# A minibinder for an aromatic surface on a mussel Sushi domain-containing protein

A surface of aromatic rings, prolines and threonines poses a double problem: its partner must cover nonpolar faces while replacing the hydrogen bonds that polar groups would otherwise make with water. The site studied here, on a Sushi domain-containing protein from Mytilus, was such a surface. All structures and binding effects described were computed, and none was measured.

Target sequence: MQSYDLKPLNVYIILREIVTCTNSLTVFGATFTPLLTNATAGDIIPYQCVPGFESITNTGDIKCQGNGTWSTPSDPCQKCGTYSANYETRAGKYFFPPQTLMSWYPTTTGSPTYITATYCKSSCTSRPDFTCVAAYHKPGFCLHVWIRIEEDINLYAPYYYNNTDYVEFIRLCL

Starting 66-residue minibinder: MEYLTKEGVESILDILINMLEQKKLPISEEDKKTIEDFRKRGGKVTVEEMSDFVNRMHNSFMEQLQ

This is the structural model for those sequences.
Amino acid sequence: MQSYDLKPLNVYIILREIVTCTNSLTVFGATFTPLLTNATAGDIIPYQCVPGFESITNTGDIKCQGNGTWSTPSDPCQKCGTYSANYETRAGKYFFPPQTLMSWYPTTTGSPTYITATYCKSSCTSRPDFTCVAAYHKPGFCLHVWIRIEEDINLYAPYYYNNTDYVEFIRLCL
Amino acid sequence: MEYLTKEGVESILDILINMLEQKKLPISEEDKKTIEDFRKRGGKVTVEEMSDFVNRMHNSFMEQLQ
Repeated sequence: MQSYDLKPLNVYIILREIVTCTNSLTVFGATFTPLLTNATAGDIIPYQCVPGFESITNTGDIKCQGNGTWSTPSDPCQKCGTYSANYETRAGKYFFPPQTLMSWYPTTTGSPTYITATYCKSSCTSRPDFTCVAAYHKPGFCLHVWIRIEEDINLYAPYYYNNTDYVEFIRLCL
Repeated sequence: MEYLTKEGVESILDILINMLEQKKLPISEEDKKTIEDFRKRGGKVTVEEMSDFVNRMHNSFMEQLQ
């Protein structure tokens, strides 16, 4: 009955190991640069919300905990409480998700025959039927969406493309 | 009954084609015929017709990615 003689060695070896957080790090509505896949217990990683997402204090972080898991975000990012009439523009992107998440704006009665960047943004801002959170435009075309790719990157990545003909208008928080 | 603009039809069709091409997925002969028909009709394609086509293409796209 000498299994206890090995217990102190096994406990000693376990106690000397550095606890790490090995899960891929993701935070809803935020990005990190770079992803930290081997953080050790006690590491605190600050994040910032992406455009169109906000937090209460803008001082959020996530902690690698003593049990090897990431903490919950200290100040979680959410979609804007109120969206402004201001946009961040990114060239060369479009998002074409399933139709339950978007609208083909040029199809509405009374739309102009030629859709400008200004009209694509202003019609997103004033849309009465859903909260438009981003728009995708090329001359003569406009697409409004009510969801952002950051809400589920794995689900939405297949619908997000690079294309130099398009601009992405990201609606900012008020 | 609402109609797409000519520019809207062309843009949506180009998006669908580019989506399949970037993933190297085939376009069926039946779908090619629909695309050609919509291009010929231009501003005489209804929102409902295009929505039905886009839904079929998205479903096929998702099935082929599985």

In the starting model, the binder's first helix lay against the target's Tyr94, Phe96, Trp104, Phe141 and Tyr161. Its third helix met the target's Phe96 to Gln99 loop, Trp104 and Tyr159, and its N-terminal loop reached the target's Thr107. Each design was made from the best design so far and compared with it.

1. Introducing I15K brought a large decline in predicted binding. Ile15, on the first helix, had nestled among the target's Tyr94, Phe96, Phe141 and Tyr166; with lysine there, no reliable binding arrangement emerged. Burying a charge among these rings probably cost too much in lost hydration.

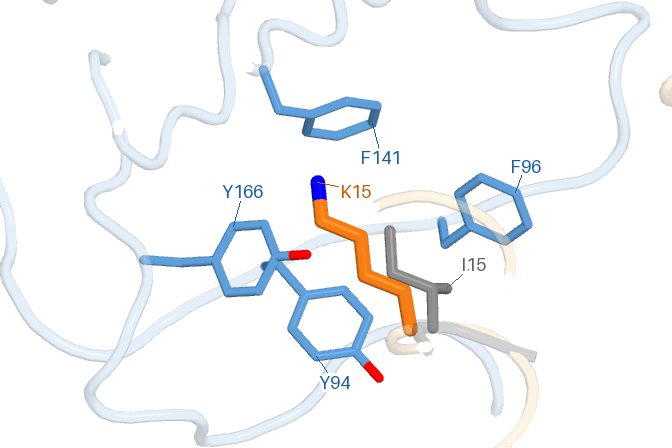
I15K overlaid on the earlier pose near target Tyr94, Phe96, Phe141 and Tyr166, with the old side chain gray, the new one orange and target residues blue. These views use one predicted model apiece and draw its polar contacts as dashes; only those that persist from model to model count as bonds in the text.

2. When K23N was introduced, predicted binding improved. Lys23, on the first helix, had only grazed the target's Pro158, and Asn23 only grazed its Tyr161. A shorter, neutral side chain may have suited this uncharged edge, although such faint contacts explained little. The mutation was carried forward.

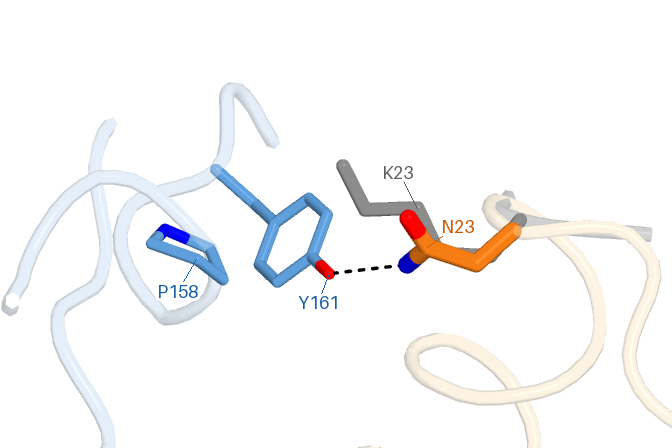
K23N beside target Pro158 and Tyr161.

3. With L4R applied, binding was predicted to be reduced. Leu4, in the N-terminal loop, had brushed the target's Pro106. Arginine reached Trp104 and Thr107 as well, but only loosely. Binder His58 gained contact with target Pro97, while Glu7 left Gly140, Ile12 left Phe141, and Asn55 lost its hydrogen bond to Gln99. The long cation seemingly disturbed the fit without finding a firm partner.

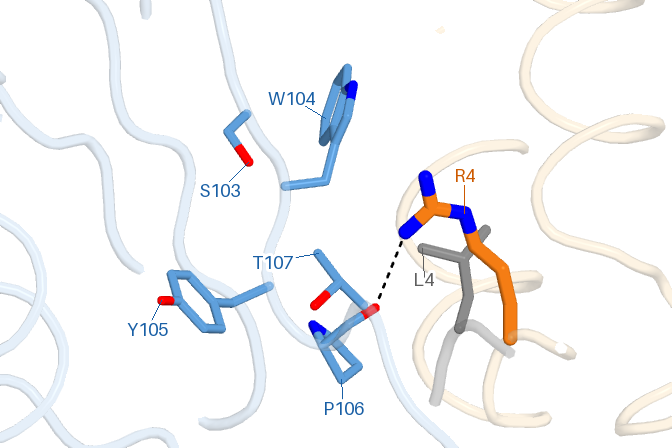
L4R beside target Trp104, Pro106 and Thr107.

4. Against the target, V54W made for a worse predicted binder. Val54, on the third helix, had rested on the target's Phe96. Tryptophan kept that contact and spread onto Gln99, Met102 and Trp104, while binder Glu7 lost touch with target Gly140. The indole covered more surface, but may have been too bulky for the helices to seat well.

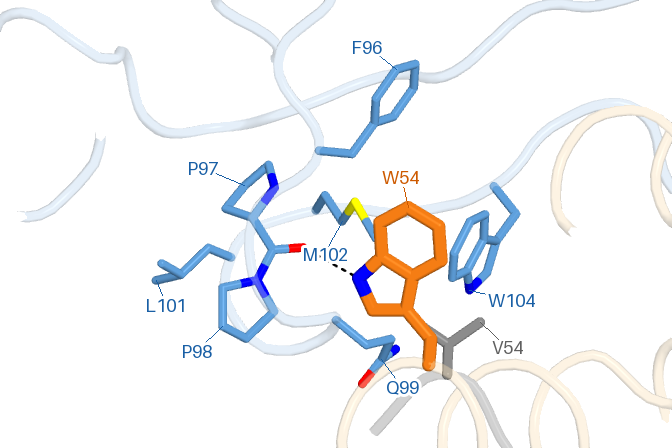
V54W among target Phe96, Gln99, Met102 and Trp104.

5. The E7P/L16V/L65R variant seemed, by computation, to bind less strongly than the best design so far. In the first helix, Pro7 retained only a trace of glutamate's contact with the target's Gly140, and Val16, like leucine, skimmed Phe96. In the third, Arg65 lay on target Pro158 as leucine had. The hydrogen bond from binder Asn55 to target Gln99 disappeared. Proline and valine can both destabilize helices, but no single mutation could be blamed.

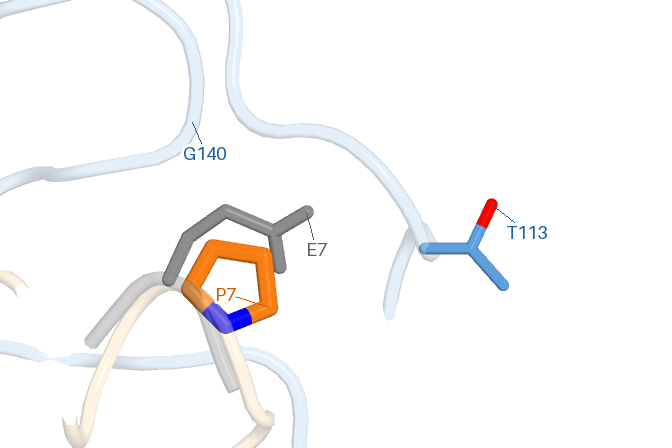
E7P near target Thr113 and Gly140.

6. Introducing M19Q gave an improvement in predicted binding. Met19, on the first helix, had leaned on the target's Tyr161. Glutamine preserved that contact, reached Phe96 and hydrogen-bonded to its backbone. Binder Glu2 also gained a hydrogen bond to target Thr107, although Glu7 left Gly140. The amide probably helped by satisfying an exposed peptide group while keeping much of methionine's reach. M19Q joined K23N in the best design so far.

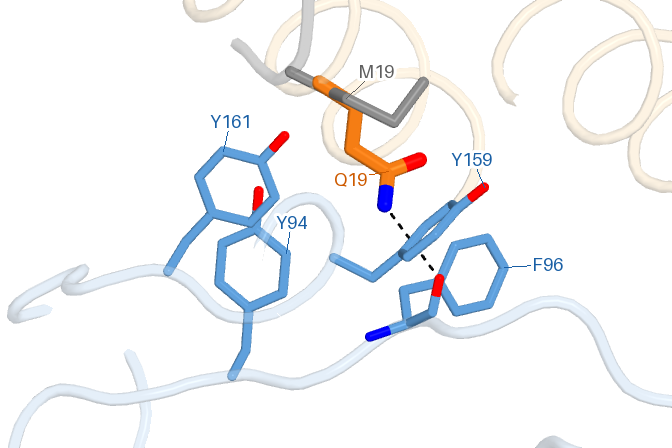
M19Q among target Tyr94, Phe96, Tyr159 and Tyr161.

7. When I12Y/Q19F/E48D was introduced, predicted binding declined sharply, and the complex could not be modelled with confidence. Ile12, on the first helix, had fitted against the target's Trp104 and Phe141, whereas Glu48, on the third, had made no lasting contact. Tyrosine may have crowded those rings, and Phe19 could not reproduce glutamine's bond to the target's Phe96 backbone. The effects were not separated.

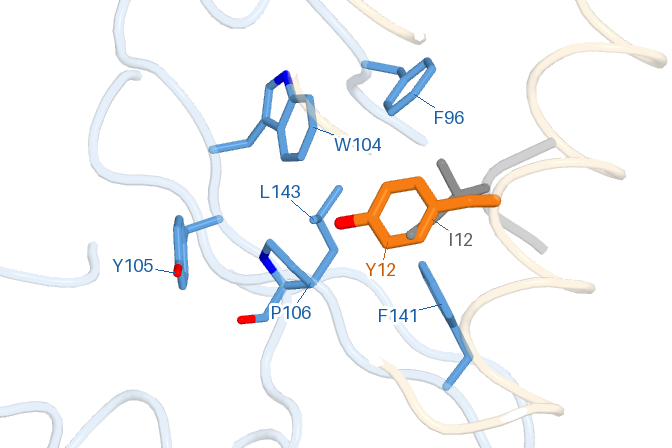
I12Y near target Phe96, Trp104, Pro106 and Phe141.

8. With I15A/Q22K/H58Q applied, predicted binding was roughly maintained. Ala15 lost the target's Phe141 but made a backbone hydrogen bond to Tyr161, on which Lys22 rested as glutamine had. On the third helix, His58 had bonded to the target's Phe96 backbone and touched Phe96, Pro98 and Tyr159. Gln58 bonded to the backbones of both Phe96 and Pro97 and still touched Pro98. Elsewhere, binder Asn23 engaged target Pro158, while binder Asn18 traded its bond to Tyr94 for contact with Tyr161. Gains and losses may have cancelled, and the design was not kept.

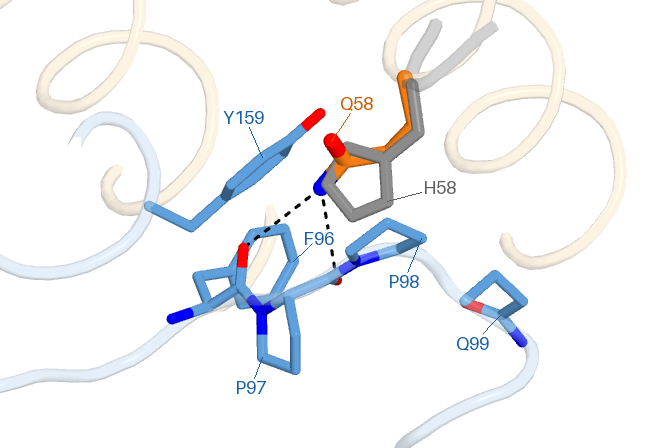
H58Q beside target Phe96, Pro97, Pro98, Gln99 and Tyr159.

9. On its own, I15A made for a far worse predicted binder. Alanine still touched the target's Tyr94 and Phe96, and its backbone bonded to Tyr161, but it no longer reached Phe141. Binder Asn18 also lost its hydrogen bond to target Tyr94. A methyl group apparently left the aromatic cluster underfilled; together with the lysine result, this suggested a need for uncharged bulk.

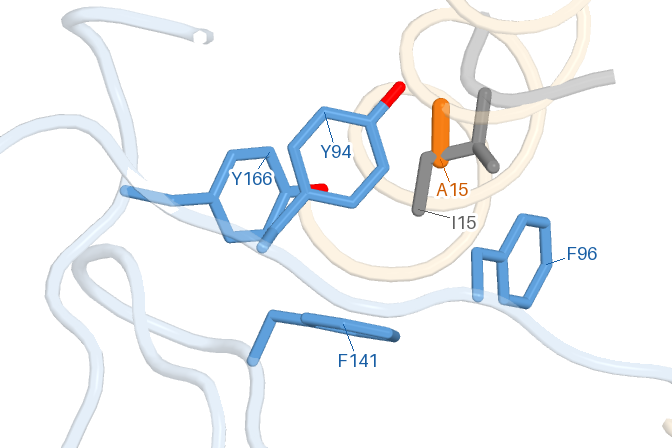
I15A among target Tyr94, Phe96, Phe141 and Tyr166.

10. The Q22K variant appeared in the model to bind far less strongly than the best design so far. Lysine preserved the first helix's contact with the target's Tyr161 and added a hydrogen bond to the Asn162 backbone, so the contacts did not explain the loss. Since I15A and Q22K each did badly alone, H58Q had probably compensated for them in design 8.

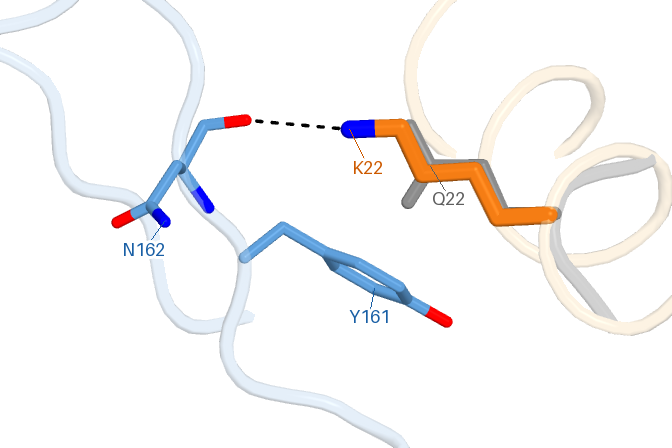
Q22K beside target Tyr161 and Asn162.

11. Introducing S11N produced a steep decline in predicted binding. Ser11, on the first helix, had sat against the target's Phe141, and the asparagine variant yielded no dependable pose. A larger polar group may have been hard to accommodate against the ring without a hydrogen-bonding partner.

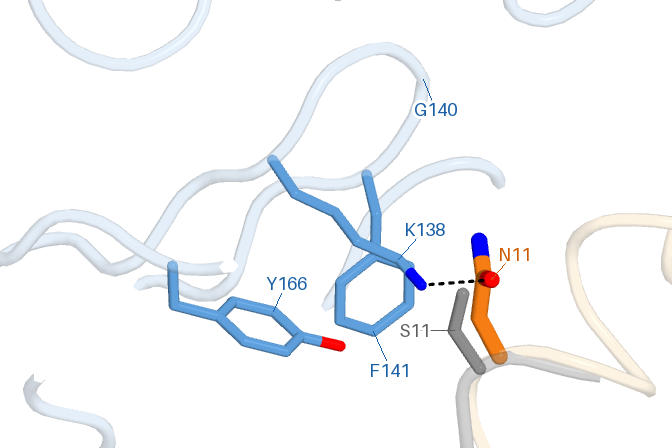
S11N near target Lys138, Gly140, Phe141 and Tyr166.

12. When Q22F was introduced, predicted binding declined. Phenylalanine lay on the target's Tyr161, as glutamine had. Binder Asn23 gained a bond to the target's Pro158 backbone, but Leu4 left Trp104 and Asn18 lost its bond to Tyr94. Pairing the rings apparently shifted the helix unhelpfully, and neither replacement tried here matched the neutral amide.

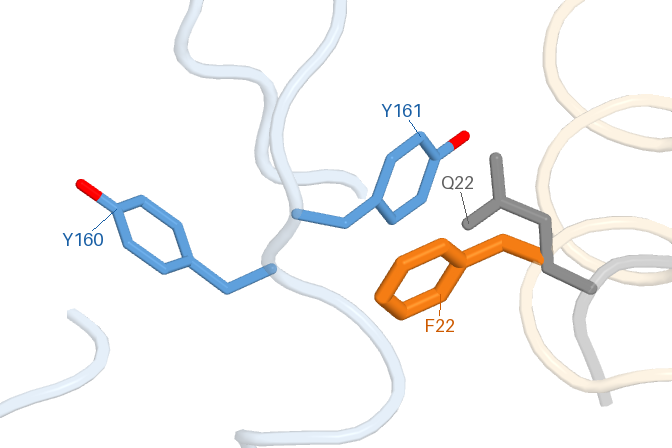
Q22F beside target Tyr160 and Tyr161.

13. With Y3A applied, predicted binding was reduced. Tyr3, in the N-terminal loop, had formed a backbone-to-backbone hydrogen bond with the target's Thr108. Ala3 merely brushed Thr107 and Thr108, and binder Glu2 lost its bond to Thr107. Since alanine has the same backbone groups, the tyrosine side chain had presumably helped hold the loop in position.

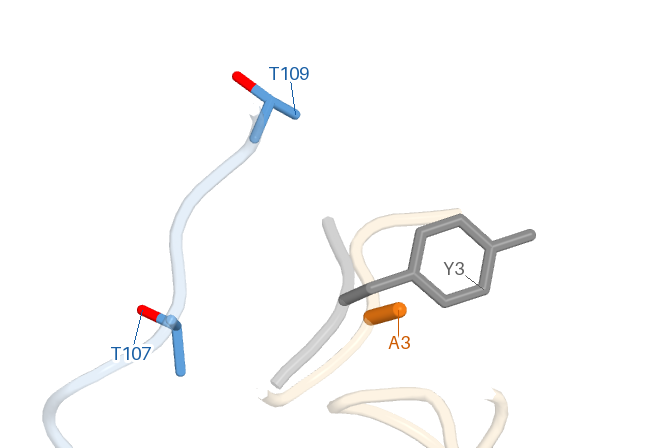
Y3A near target Thr107 and Thr109.

14. Against the target, I15F/V54Y/N55E made for a much worse predicted binder, with no trustworthy pose. Ile15 had contacted the target's Tyr94, Phe96 and Phe141, Val54 its Phe96 and Trp104, and Asn55, lightly, its Gln99. Larger rings converging on Phe96 from both helices may have overfilled the interface, although the new charge at binder position 55 could also have contributed.

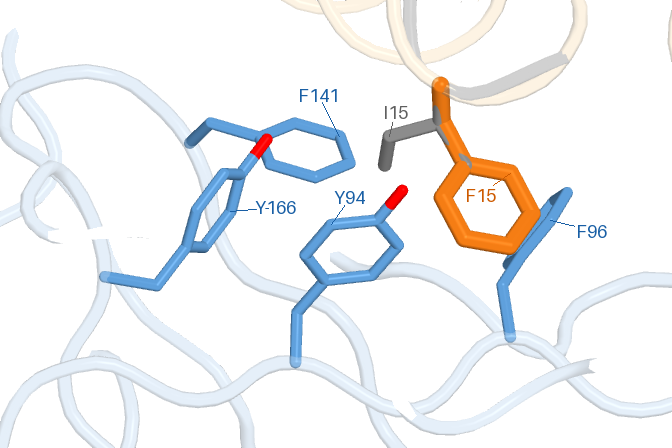
I15F overlaid on the earlier pose near target Tyr94, Phe96, Phe141 and Tyr166.

15. The G8K/H58Y/L65M variant was predicted to bind far less strongly than the best design so far, and its placement was uncertain. Gly8, on the first helix, had just touched the target's Phe141, and Leu65 had covered Pro158. Lysine may have lacked room, and tyrosine probably could not reproduce histidine's bond to the target's Phe96 backbone. The cause remained unresolved.

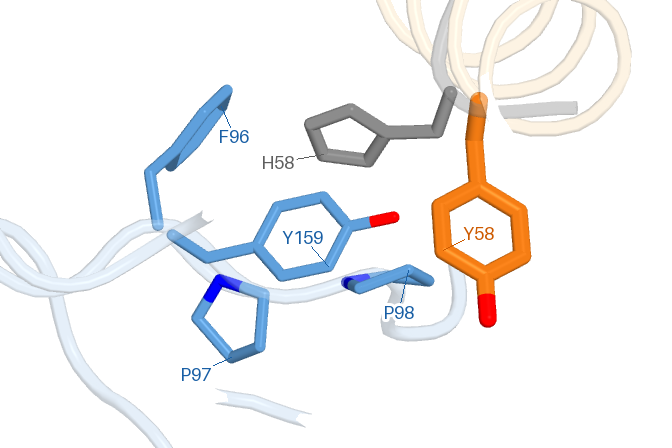
H58Y overlaid on the earlier pose near target Phe96, Pro97, Pro98 and Tyr159.

16. Introducing S11I/N18E/H58Q led to an improvement in predicted binding. Ile11 offered the target's Phe141 a hydrocarbon surface in place of serine's hydroxyl. Glu18, further along the first helix, kept asparagine's hydrogen bond to target Tyr94, settled against that ring and added a bond to Asn163. Gln58 gave up histidine's contacts with target Pro98 and Tyr159 but bonded to the backbones of Phe96, Pro97 and Gln99. The N-terminal loop also shifted, with Glu2 now meeting target Thr108, Tyr3 meeting Thr109, and Leu4 meeting Pro106. Each mutation plausibly matched its surroundings, though none was tested alone. All were carried forward.

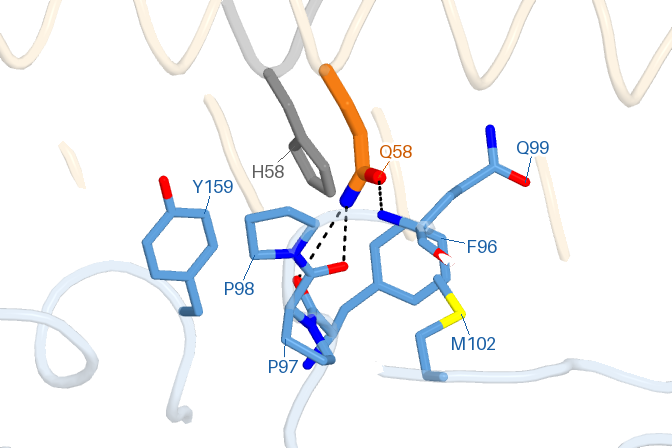
H58Q beside target Phe96, Pro97, Pro98, Gln99, Met102 and Tyr159.

17. When E2Q was introduced, predicted binding held about steady. Glutamine stayed against the target's Thr108 but lost the hydrogen bond that glutamate had made. That bond, at the binder's exposed tip, was probably worth little in competition with water. Glu2 was retained.

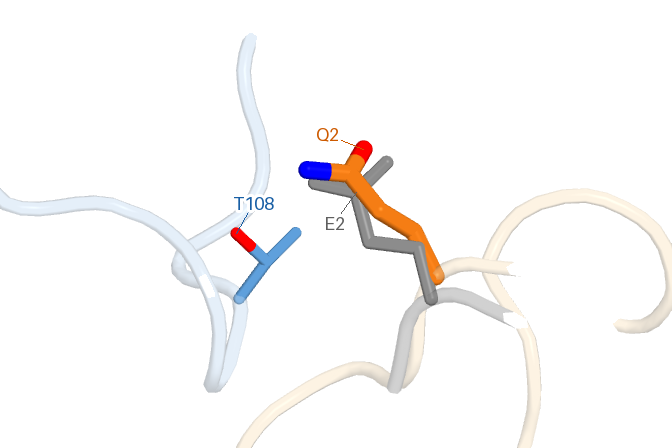
E2Q beside target Thr108.

The best design overall was design 16, which carried S11I/N18E/M19Q/K23N/H58Q. It had a confidently modelled interface and was predicted to bind far better than the starting design.

Its sequence: MEYLTKEGVEIILDILIEQLEQNKLPISEEDKKTIEDFRKRGGKVTVEEMSDFVNRMQNSFMEQLQ

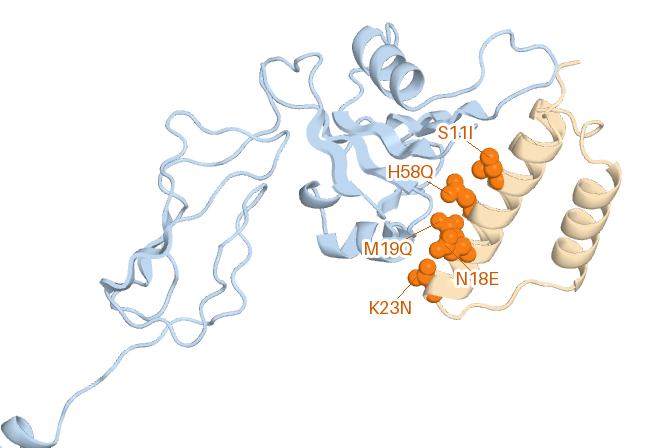
The whole final complex, with the target pale blue, the binder pale orange and side chains that differ from the start shown as orange spheres.

For this target, the predictions favored an aliphatic center bordered by hydrogen-bonding groups. Binder Ile15 filled the cluster of target Tyr94, Phe96, Phe141 and Tyr166, while Ile11, Ile12, Met50 and a compact Val54 covered Phe141, Trp104 and Phe96 between them. Binder Phe61, Met62 and Leu65 extended this cover over target Pro98, Pro158 and Tyr159.

At the border, they favored neutral amides: Gln19 and Gln58 for the backbone of the target's Phe96 loop, Gln22 against its Tyr161, and Asn23 for its Pro158 backbone. Binder Glu18 bridged target Tyr94 and Asn163, although support for Ile11, Glu18 and Gln58 came only from combined mutations. Keeping binder Tyr3 and Leu4 suited the target's Pro106 to Thr109 stretch, while position 2 accepted either acid or amide.

The predictions disfavored positive charge at binder positions 4, 15 and 22, alanine at 3 or 15, asparagine at 11, and large rings at 22 and 54. Every design that added an aromatic side chain fared worse in the models, despite the many rings on the target itself.